Changing a nanobody at its interface with a head-tail connector protein

The target is a head-tail connector protein from Clostridium perfringens: MKVSSIDVPFVAQYLNLIIEEDEEYEEEMSMLEVELEAYISAAKSYLINYSGLTEEQIDEMEFMVFPTLLLIADMYENKSMEGFKHHNRTFDSFVRQAKEFVF

The starting binder is a nanobody: QVQLVESGGGSVQAGGSLRLSCAASGSTSSIKVRGWFRQAPGKEREGVAALYLRSGNAYYADSVKGRFTVSLDNAKNTVYLQMNSLKPEDTALYYCAASTRALLNYGEPRDYKYWGQGTQVTVSA

Predicted structure:
């Protein structure tokens, strides 16, 4: 899977979210979908800006899905699109590795 | 509203192949997922495959993984199910379905808003 292919159902599975089919949850599920779309978009933008890599370069390295999911999980947990508030050693390690493959 | 029409069903011997088609018409711009289901006599309808249109990601039931492939022809607004290495247990009435939600369980019929009438696939030993 490439970073560009990360989508709502994949993220929902990664976060182990419960999908409710009953009509009474329709509005809640609709809002959750919009929320996940926003985190996916924000995480991709954060990764591009933080790494200095292009989307195309990131997509050549499938392991970059992991730091993107780390960002998404952090955003979901904190209900914030600002990215990591604290230094994340695992995330930084992935980005460093990616830069070594490109440069 | 959205109308879905399946075609391409038929009879084939085990090990054979078939390609099902699902043409969509009407107000299709809101569709986010195109799915395939099947129902054998005396069994519940089960999810077979789904194509998430925005990402292009496809999801498959374990029983068909590696044998079935879902694809989209945007120009014809048609989704295909390529079924290879067919087995007698693949015999069923096959339905295409569509959802306006991306956050769904691809194998859950209640998550799909629009349904076709079904096309029969029969695989003989």
């Amino acid at each position: 899977m490439k970073v560009s292919s990360i989508d709502v159902p994949f993220v929902a599975q990664y976060l182990n979210l419960i999908i409710e089919e009953d009509e009474e949850y329709e509005e809640e599920m609709s809002m959750l979908e919009v929320e996940l779309e926003a985190y996916i978009s924000a995480a991709k933008s954060y990764l591009i800006n933080y790494s200095g890599l292009t989307e195309e370069q990131i997509d050549e390295m499938e392991f970059m899905v992991f730091p993107t999911l780390l960002l998404i999980a952090d955003m979901y947990e904190n209900k914030s699109m600002e990215g990591f508030k604290h230094h994340n050693r695992t995330f930084d390690s992935f980005v460093r590795q990616a830069k070594e493959f490109v440069f | 509203q959205v109308q879905l029409v399946e075609s391409g069903g038929g009879s084939v011997q085990a090990g054979g192949s078939l390609r099902l088609s699902c043409a969509a018409s009407g107000s299709t711009s809101s569709i986010k997922v195109r799915g395939w289901f099947r129902q054998a006599p005396g069994k519940e309808r089960e999810g077979v495959a789904a194509l998430y249109l925005r990402s292009g990601n496809a999801y498959y039931a374990d029983s068909v993984k590696g044998r079935f492939t879902v694809s989209l022809d945007n120009a014809k607004n048609t989704v295909y199910l390529q079924m290879n290495s067919l087995k007698p247990e693949d015999t069923a009435l096959y339905y295409c379905a569509a959802s306006t939600r991306a956050l769904l369980n691809y194998g859950e019929p209640r998550d799909y808003k629009y349904w076709g009438q079904g096309t029969q696939v029969t695989v003989s030993a």

Residues are numbered sequentially along each chain, not by an antibody scheme. All structures and effects on binding here are computed predictions, not measurements.

The binder's CDR2 lies along target residues S5 to P9. In CDR3, L103 nestles among the target's V8, I19, L32 and E33, while D111 sits near the like-charged target E21. Binder K32, R54 and R110 form salt bridges with acidic target residues. Each variant is compared with the parent sequence, the best design so far.

Is the S55Y, Y59N, L104V variant predicted to strengthen or weaken binding? To weaken it greatly, with no reliable pose. In CDR2, S55 hydrogen-bonds to target D7, and a tyrosine may be too bulky there. Y59 and L104 only graze the target, but no single change can be blamed.

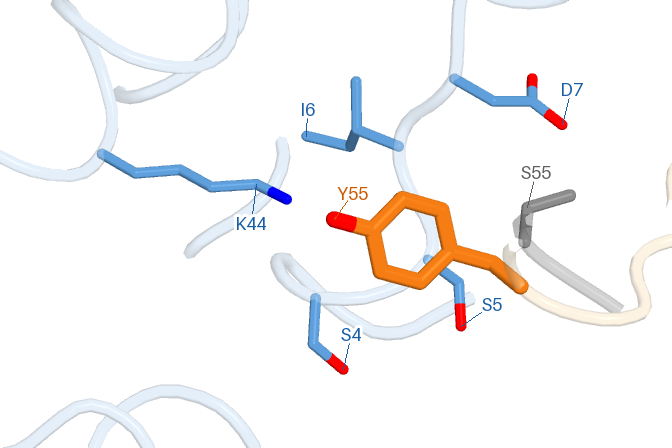
S55Y overlaid on the parent's pose near target S5 and D7, with the old side chain gray, the new one orange and target residues blue. Each close-up shows one of several predicted models, with close polar atoms joined by dashes; the text goes by what most predictions agree on, which may be fewer bonds.

Verdict on S55Q, A102L and N105I? Predicted to be highly detrimental, leaving the binder's placement uncertain. The serine that bonds to target D7 is again replaced, and leucine may crowd the spot where the A102 backbone bonds to target E33.

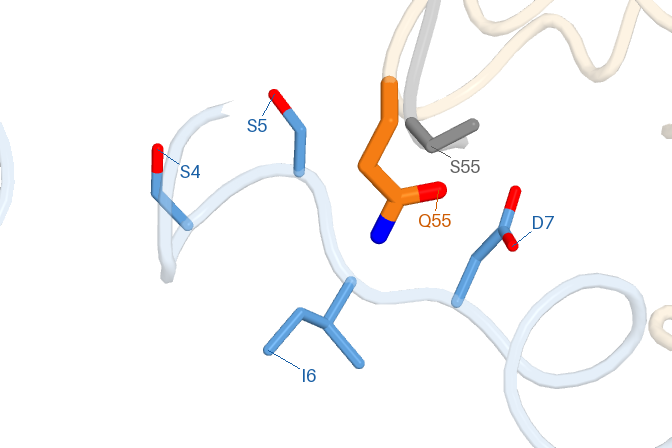
S55Q beside target S4, S5, I6 and D7.

Do Y52I and L103W disrupt association with the target? Yes, severely in the prediction, and no dependable pose emerges. The CDR2 ring resting against target P9 is removed, and tryptophan is probably too large for the largely hydrophobic patch that holds L103.

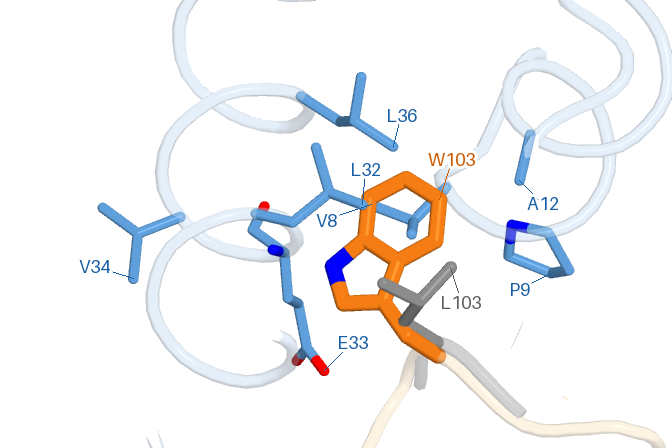
L103W overlaid on the parent's pose near target V8, L32 and E33.

Is L103N alone expected to strengthen or weaken binding? To weaken it sharply, with no convincing pose. This isolates the leucine's importance in the starting arrangement: a polar amide is presumably a poor partner for target V8, I19 and L32.

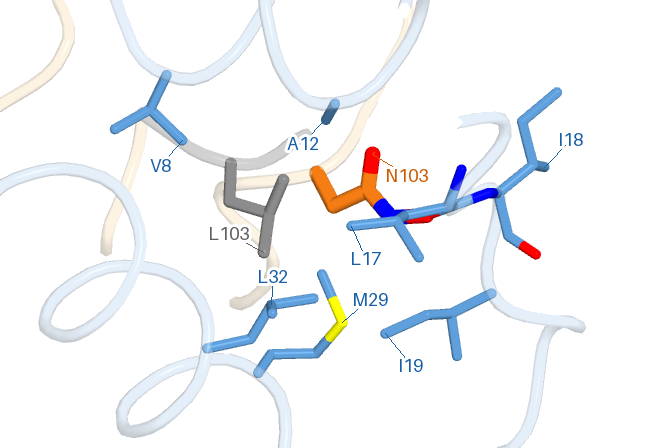
L103N among target V8, I19 and L32.

What is the verdict on Y52R, R101V and L103H? Highly detrimental in the model, which cannot place the binder reliably. R101 only skims the target, but the other changes put polar side chains against target P9 and the hydrophobic patch, likely a poor match.

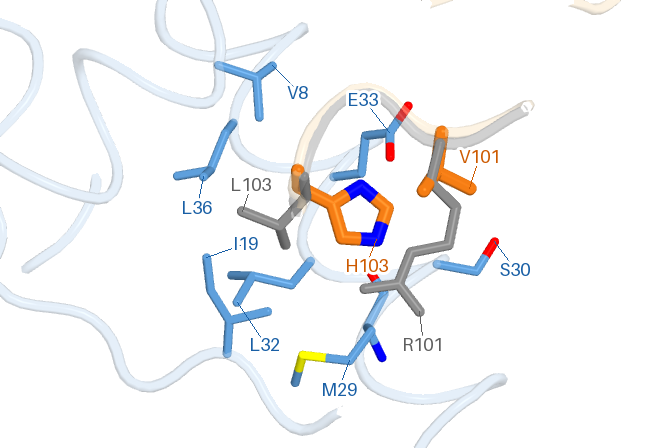
L103H and R101V overlaid on the parent's pose near target I19, M29 and E33.

Do R54H, A102G and N105Q disrupt association? Yes, it is predicted to suffer, and the pose becomes uncertain. Histidine is unlikely to keep the R54 salt bridge to target E37, and glycine may loosen the backbone that bonds to target E33.

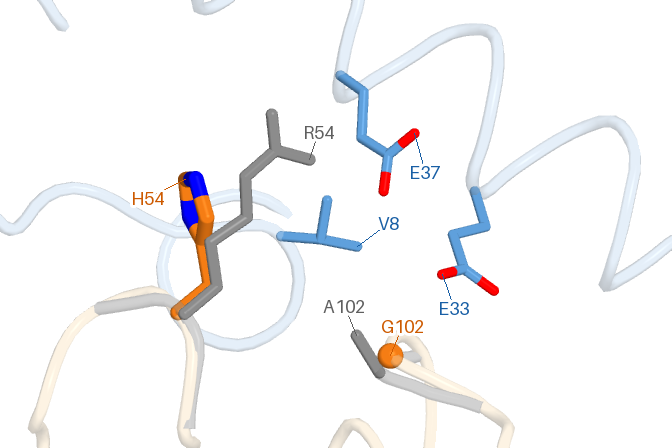
A102G and R54H with target V8, E33 and E37.

Are R54Y, L103I and D111K predicted to strengthen or weaken binding? To strengthen it, and all three are carried forward. Position 111 trades its like-charge contact with target E21 for a salt bridge to E33 and a hydrogen bond to S30, plausibly a better fit for this acidic surface. Y54 gives up the bridge to target E37. The pose also shifts: I103 now leans on target E33, and binder L104 takes over the hydrophobic patch. The credit cannot be divided among the changes.

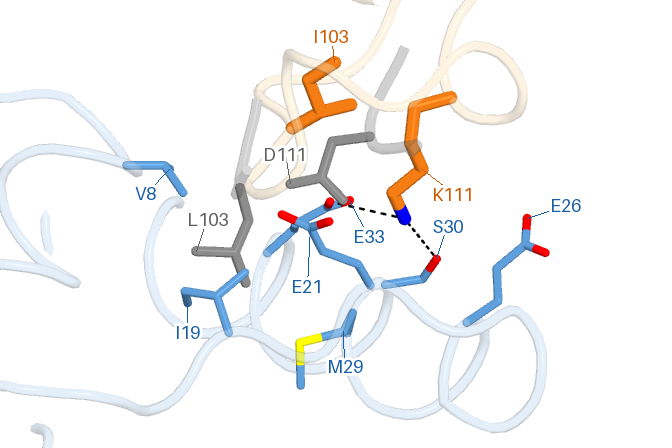
L103I and D111K with target V8, E21, S30 and E33.

Verdict on Y59L, A102V and L104F? Predicted to be very detrimental, with no trustworthy pose. Y59 now touches target P9 and hydrogen-bonds to D7, which a leucine side chain cannot do. Larger residues at 102 and 104 may also crowd target V8.

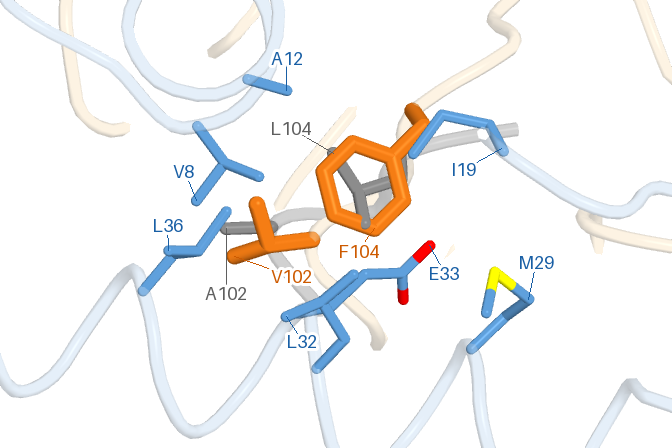
L104F and A102V near target V8, I19 and L32.

Do Y52L and L104P disrupt association? Yes, predicted association falls steeply and the placement is unresolved. The ring against target P9 goes, while proline lacks both leucine's reach into the patch and a backbone NH to offer target E33.

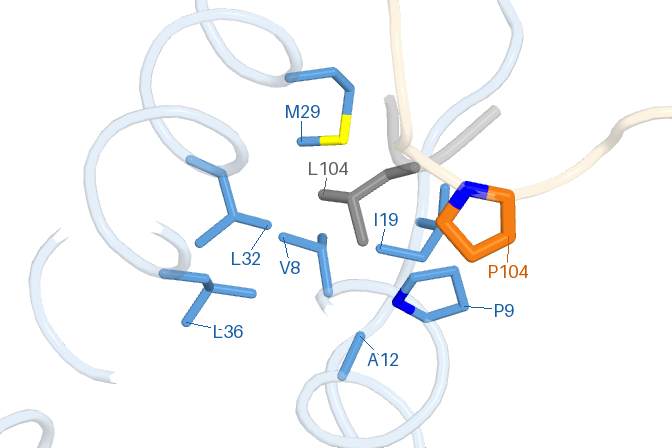
L104P near target V8, I19 and L32.

Are I103T and N105P expected to strengthen or weaken binding? To weaken it considerably. T103 only brushes target E33, where isoleucine sat snugly. P105 rests against target I19 and E21 but loses the asparagine's hydrogen bond to the E20 backbone. New contacts from binder Y54 and L104 apparently do not compensate.

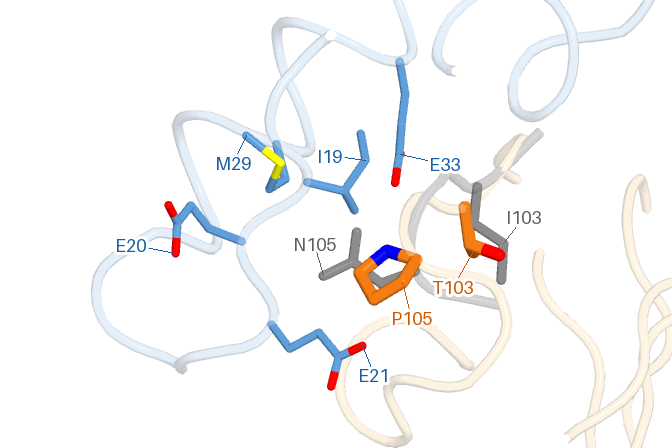
N105P and I103T with target I19, E20, E21 and E33.

And the verdict on I103N alone? Strongly detrimental in the prediction, with no settled pose. In this parent sequence, isoleucine's contact with target E33 seems to matter, and asparagine may be unable to replace it.

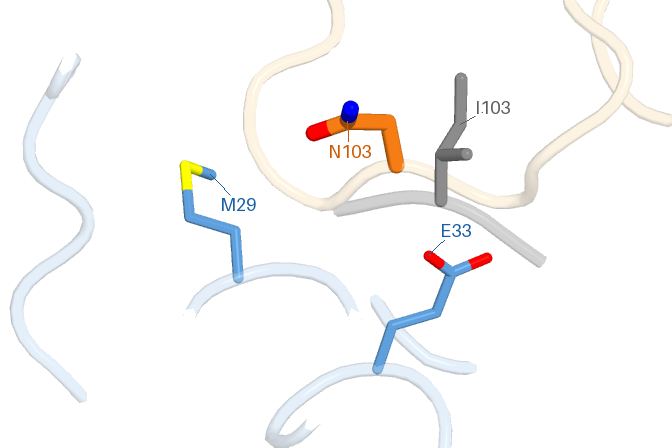
I103N beside target M29 and E33.

Does K111Y disrupt association? No, predicted association is promoted, and the change is kept. Tyrosine gives up the lysine's bonds to target S30 and E33 and lies against E26 instead. Binder R101 and R110 gain contacts with target E33 and E26, and Y59 bonds to the target F10 backbone. Position 111 therefore needs no positive charge; shedding the original acid may be what lysine and tyrosine have in common.

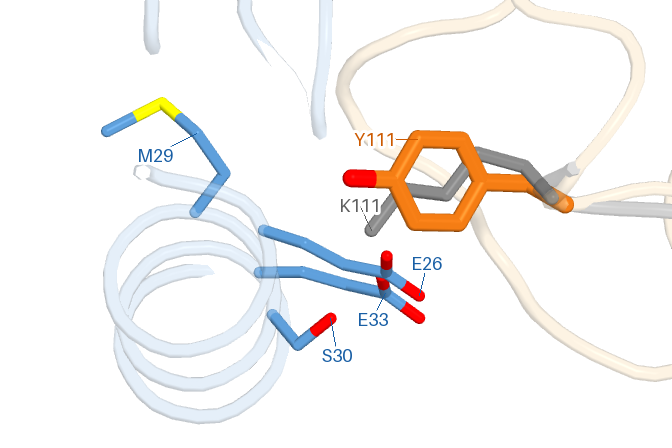
K111Y with target E26, M29, S30 and E33.

Are T100E and I103N predicted to strengthen or weaken binding? To strengthen it, and both join the parent sequence. Position 100 has no lasting target contact before or after, and position 103 only grazes target V8, P9 and E33 either way, so their own contacts do not explain the gain. Elsewhere, binder Y54 bonds to the target V8 backbone and Y52 meets D7, though some other contacts lapse. Asparagine may be tolerated now because position 103 has already drifted to the edge of the interface, or because E100 accompanies it.

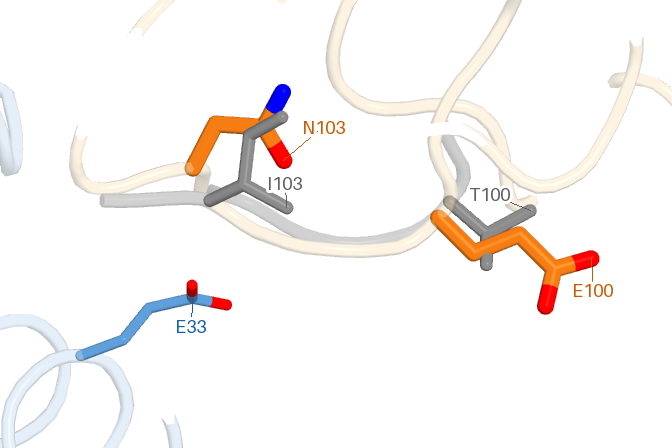
I103N and T100E with target E33.

Verdict on I31L? Predicted to be about neutral, so the parent sequence stays. Neither side chain makes steady contact with the target from this CDR1 position.

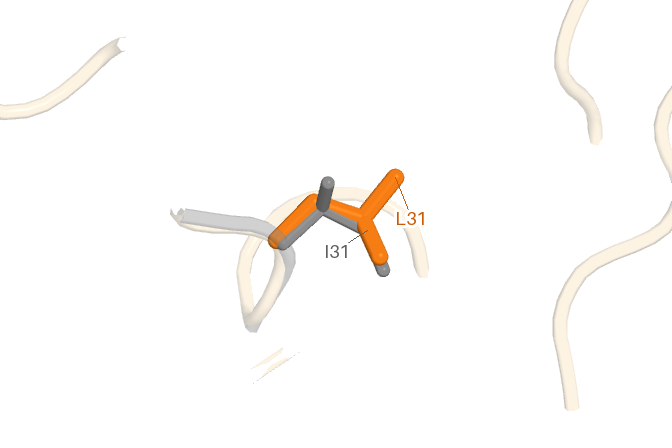
I31L, with no target residue close enough to be drawn.

Do Y54D and L104F disrupt association? Yes, badly in the model, which finds no reliable pose. Aspartate replaces a ring lying against target D7 with a like charge. Phenylalanine may fit poorly where L104 sits among target V8, I19, M29, L32 and E33.

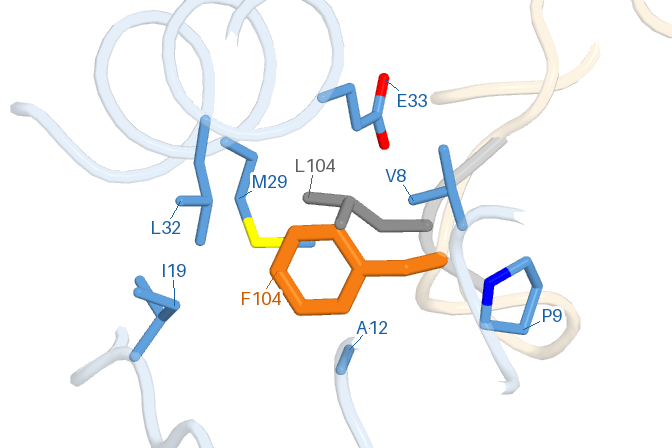
L104F among target V8, I19, M29 and L32.

Are Y54L and L104W expected to strengthen or weaken binding? To weaken it greatly, leaving the pose in doubt. Leucine lacks the ring and hydroxyl that Y54 offers target D7 and V8, and tryptophan probably overfills the hydrophobic patch.

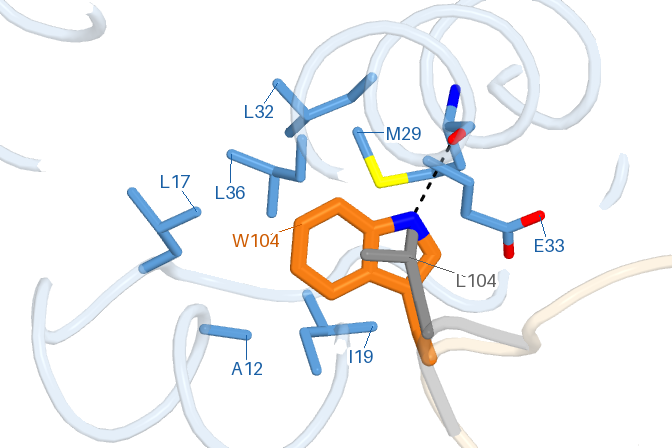
L104W near target I19, M29 and L32.

What is the verdict on Y52F, N57V and L104F? Predicted to be highly detrimental, with no clear placement. F52 keeps a ring for target P9, but valine cannot reproduce the N57 hydrogen bonds to target D7 and the S5 backbone. The extra bulk at 104 is again a suspect.

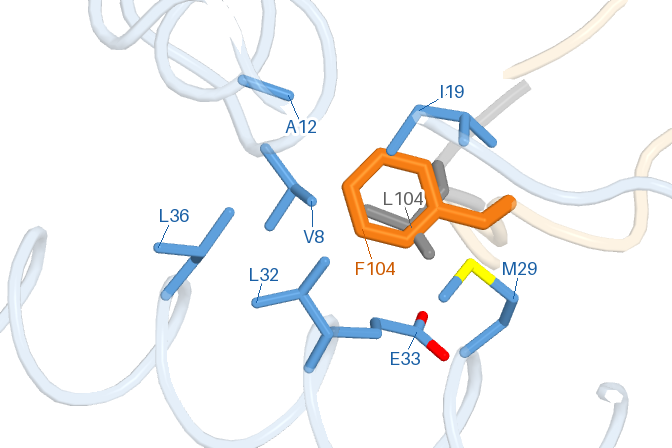
L104F with target V8, I19, L32 and L36.

Do L104W and R110H disrupt association? Yes, the predicted loss is large and no credible pose remains. Tryptophan may crowd the patch, while the shorter, mostly neutral histidine is unlikely to match R110, which bonds to the target E21 backbone and lies against E23.

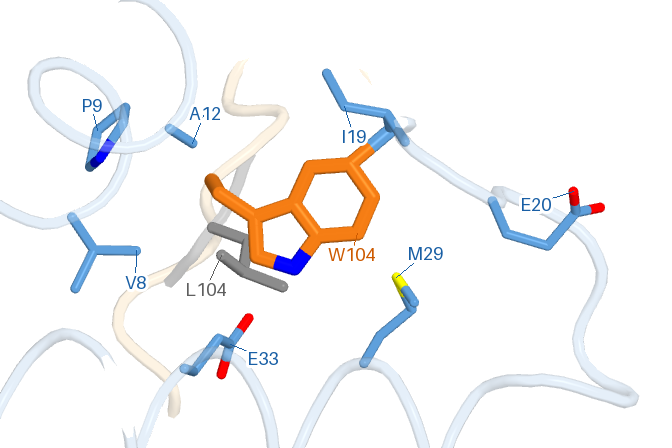
L104W near target V8, I19, M29 and E33.

The best design overall carries R54Y, T100E, L103N and D111Y relative to the start. It has a confidently modelled interface and is predicted to bind far better: QVQLVESGGGSVQAGGSLRLSCAASGSTSSIKVRGWFRQAPGKEREGVAALYLYSGNAYYADSVKGRFTVSLDNAKNTVYLQMNSLKPEDTALYYCAASERANLNYGEPRYYKYWGQGTQVTVSA

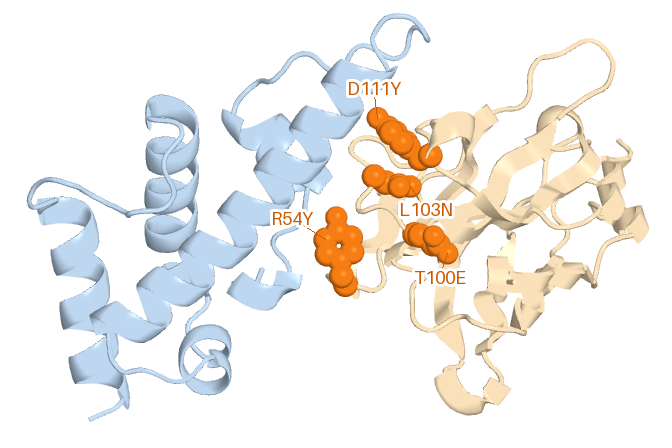
The final complex, with the target pale blue, the binder pale orange and side chains that differ from the start as orange spheres.

For this target, the predictions favor a leucine in the patch formed by target V8, I19, M29 and L32, supplied first by binder position 103 and finally by 104. Aromatic, polar and proline replacements for that leucine all fare poorly, although only L103N is tested alone. Along target S5 to P9, they favor tyrosines at binder positions 52, 54 and 59, with the small polar S55 and N57 hydrogen-bonding to target D7.

The target's acidic residues suit basic partners: binder K32 pairs with E37, R101 with E26 and E33, and R110 reaches E21 and E23. A small alanine at 102 fits against target V8 and E33, and N105 bonds to target E21. Tyrosine is preferred at 111, though it is not among the final design's main contacts. The predictions argue against extra bulk in the patch, stripping CDR2 of its rings and hydrogen bonds, and probably placing acids against target acids, although binder E108 remains near target E21. They also caution against judging a change apart from its parent sequence, as I103N shows.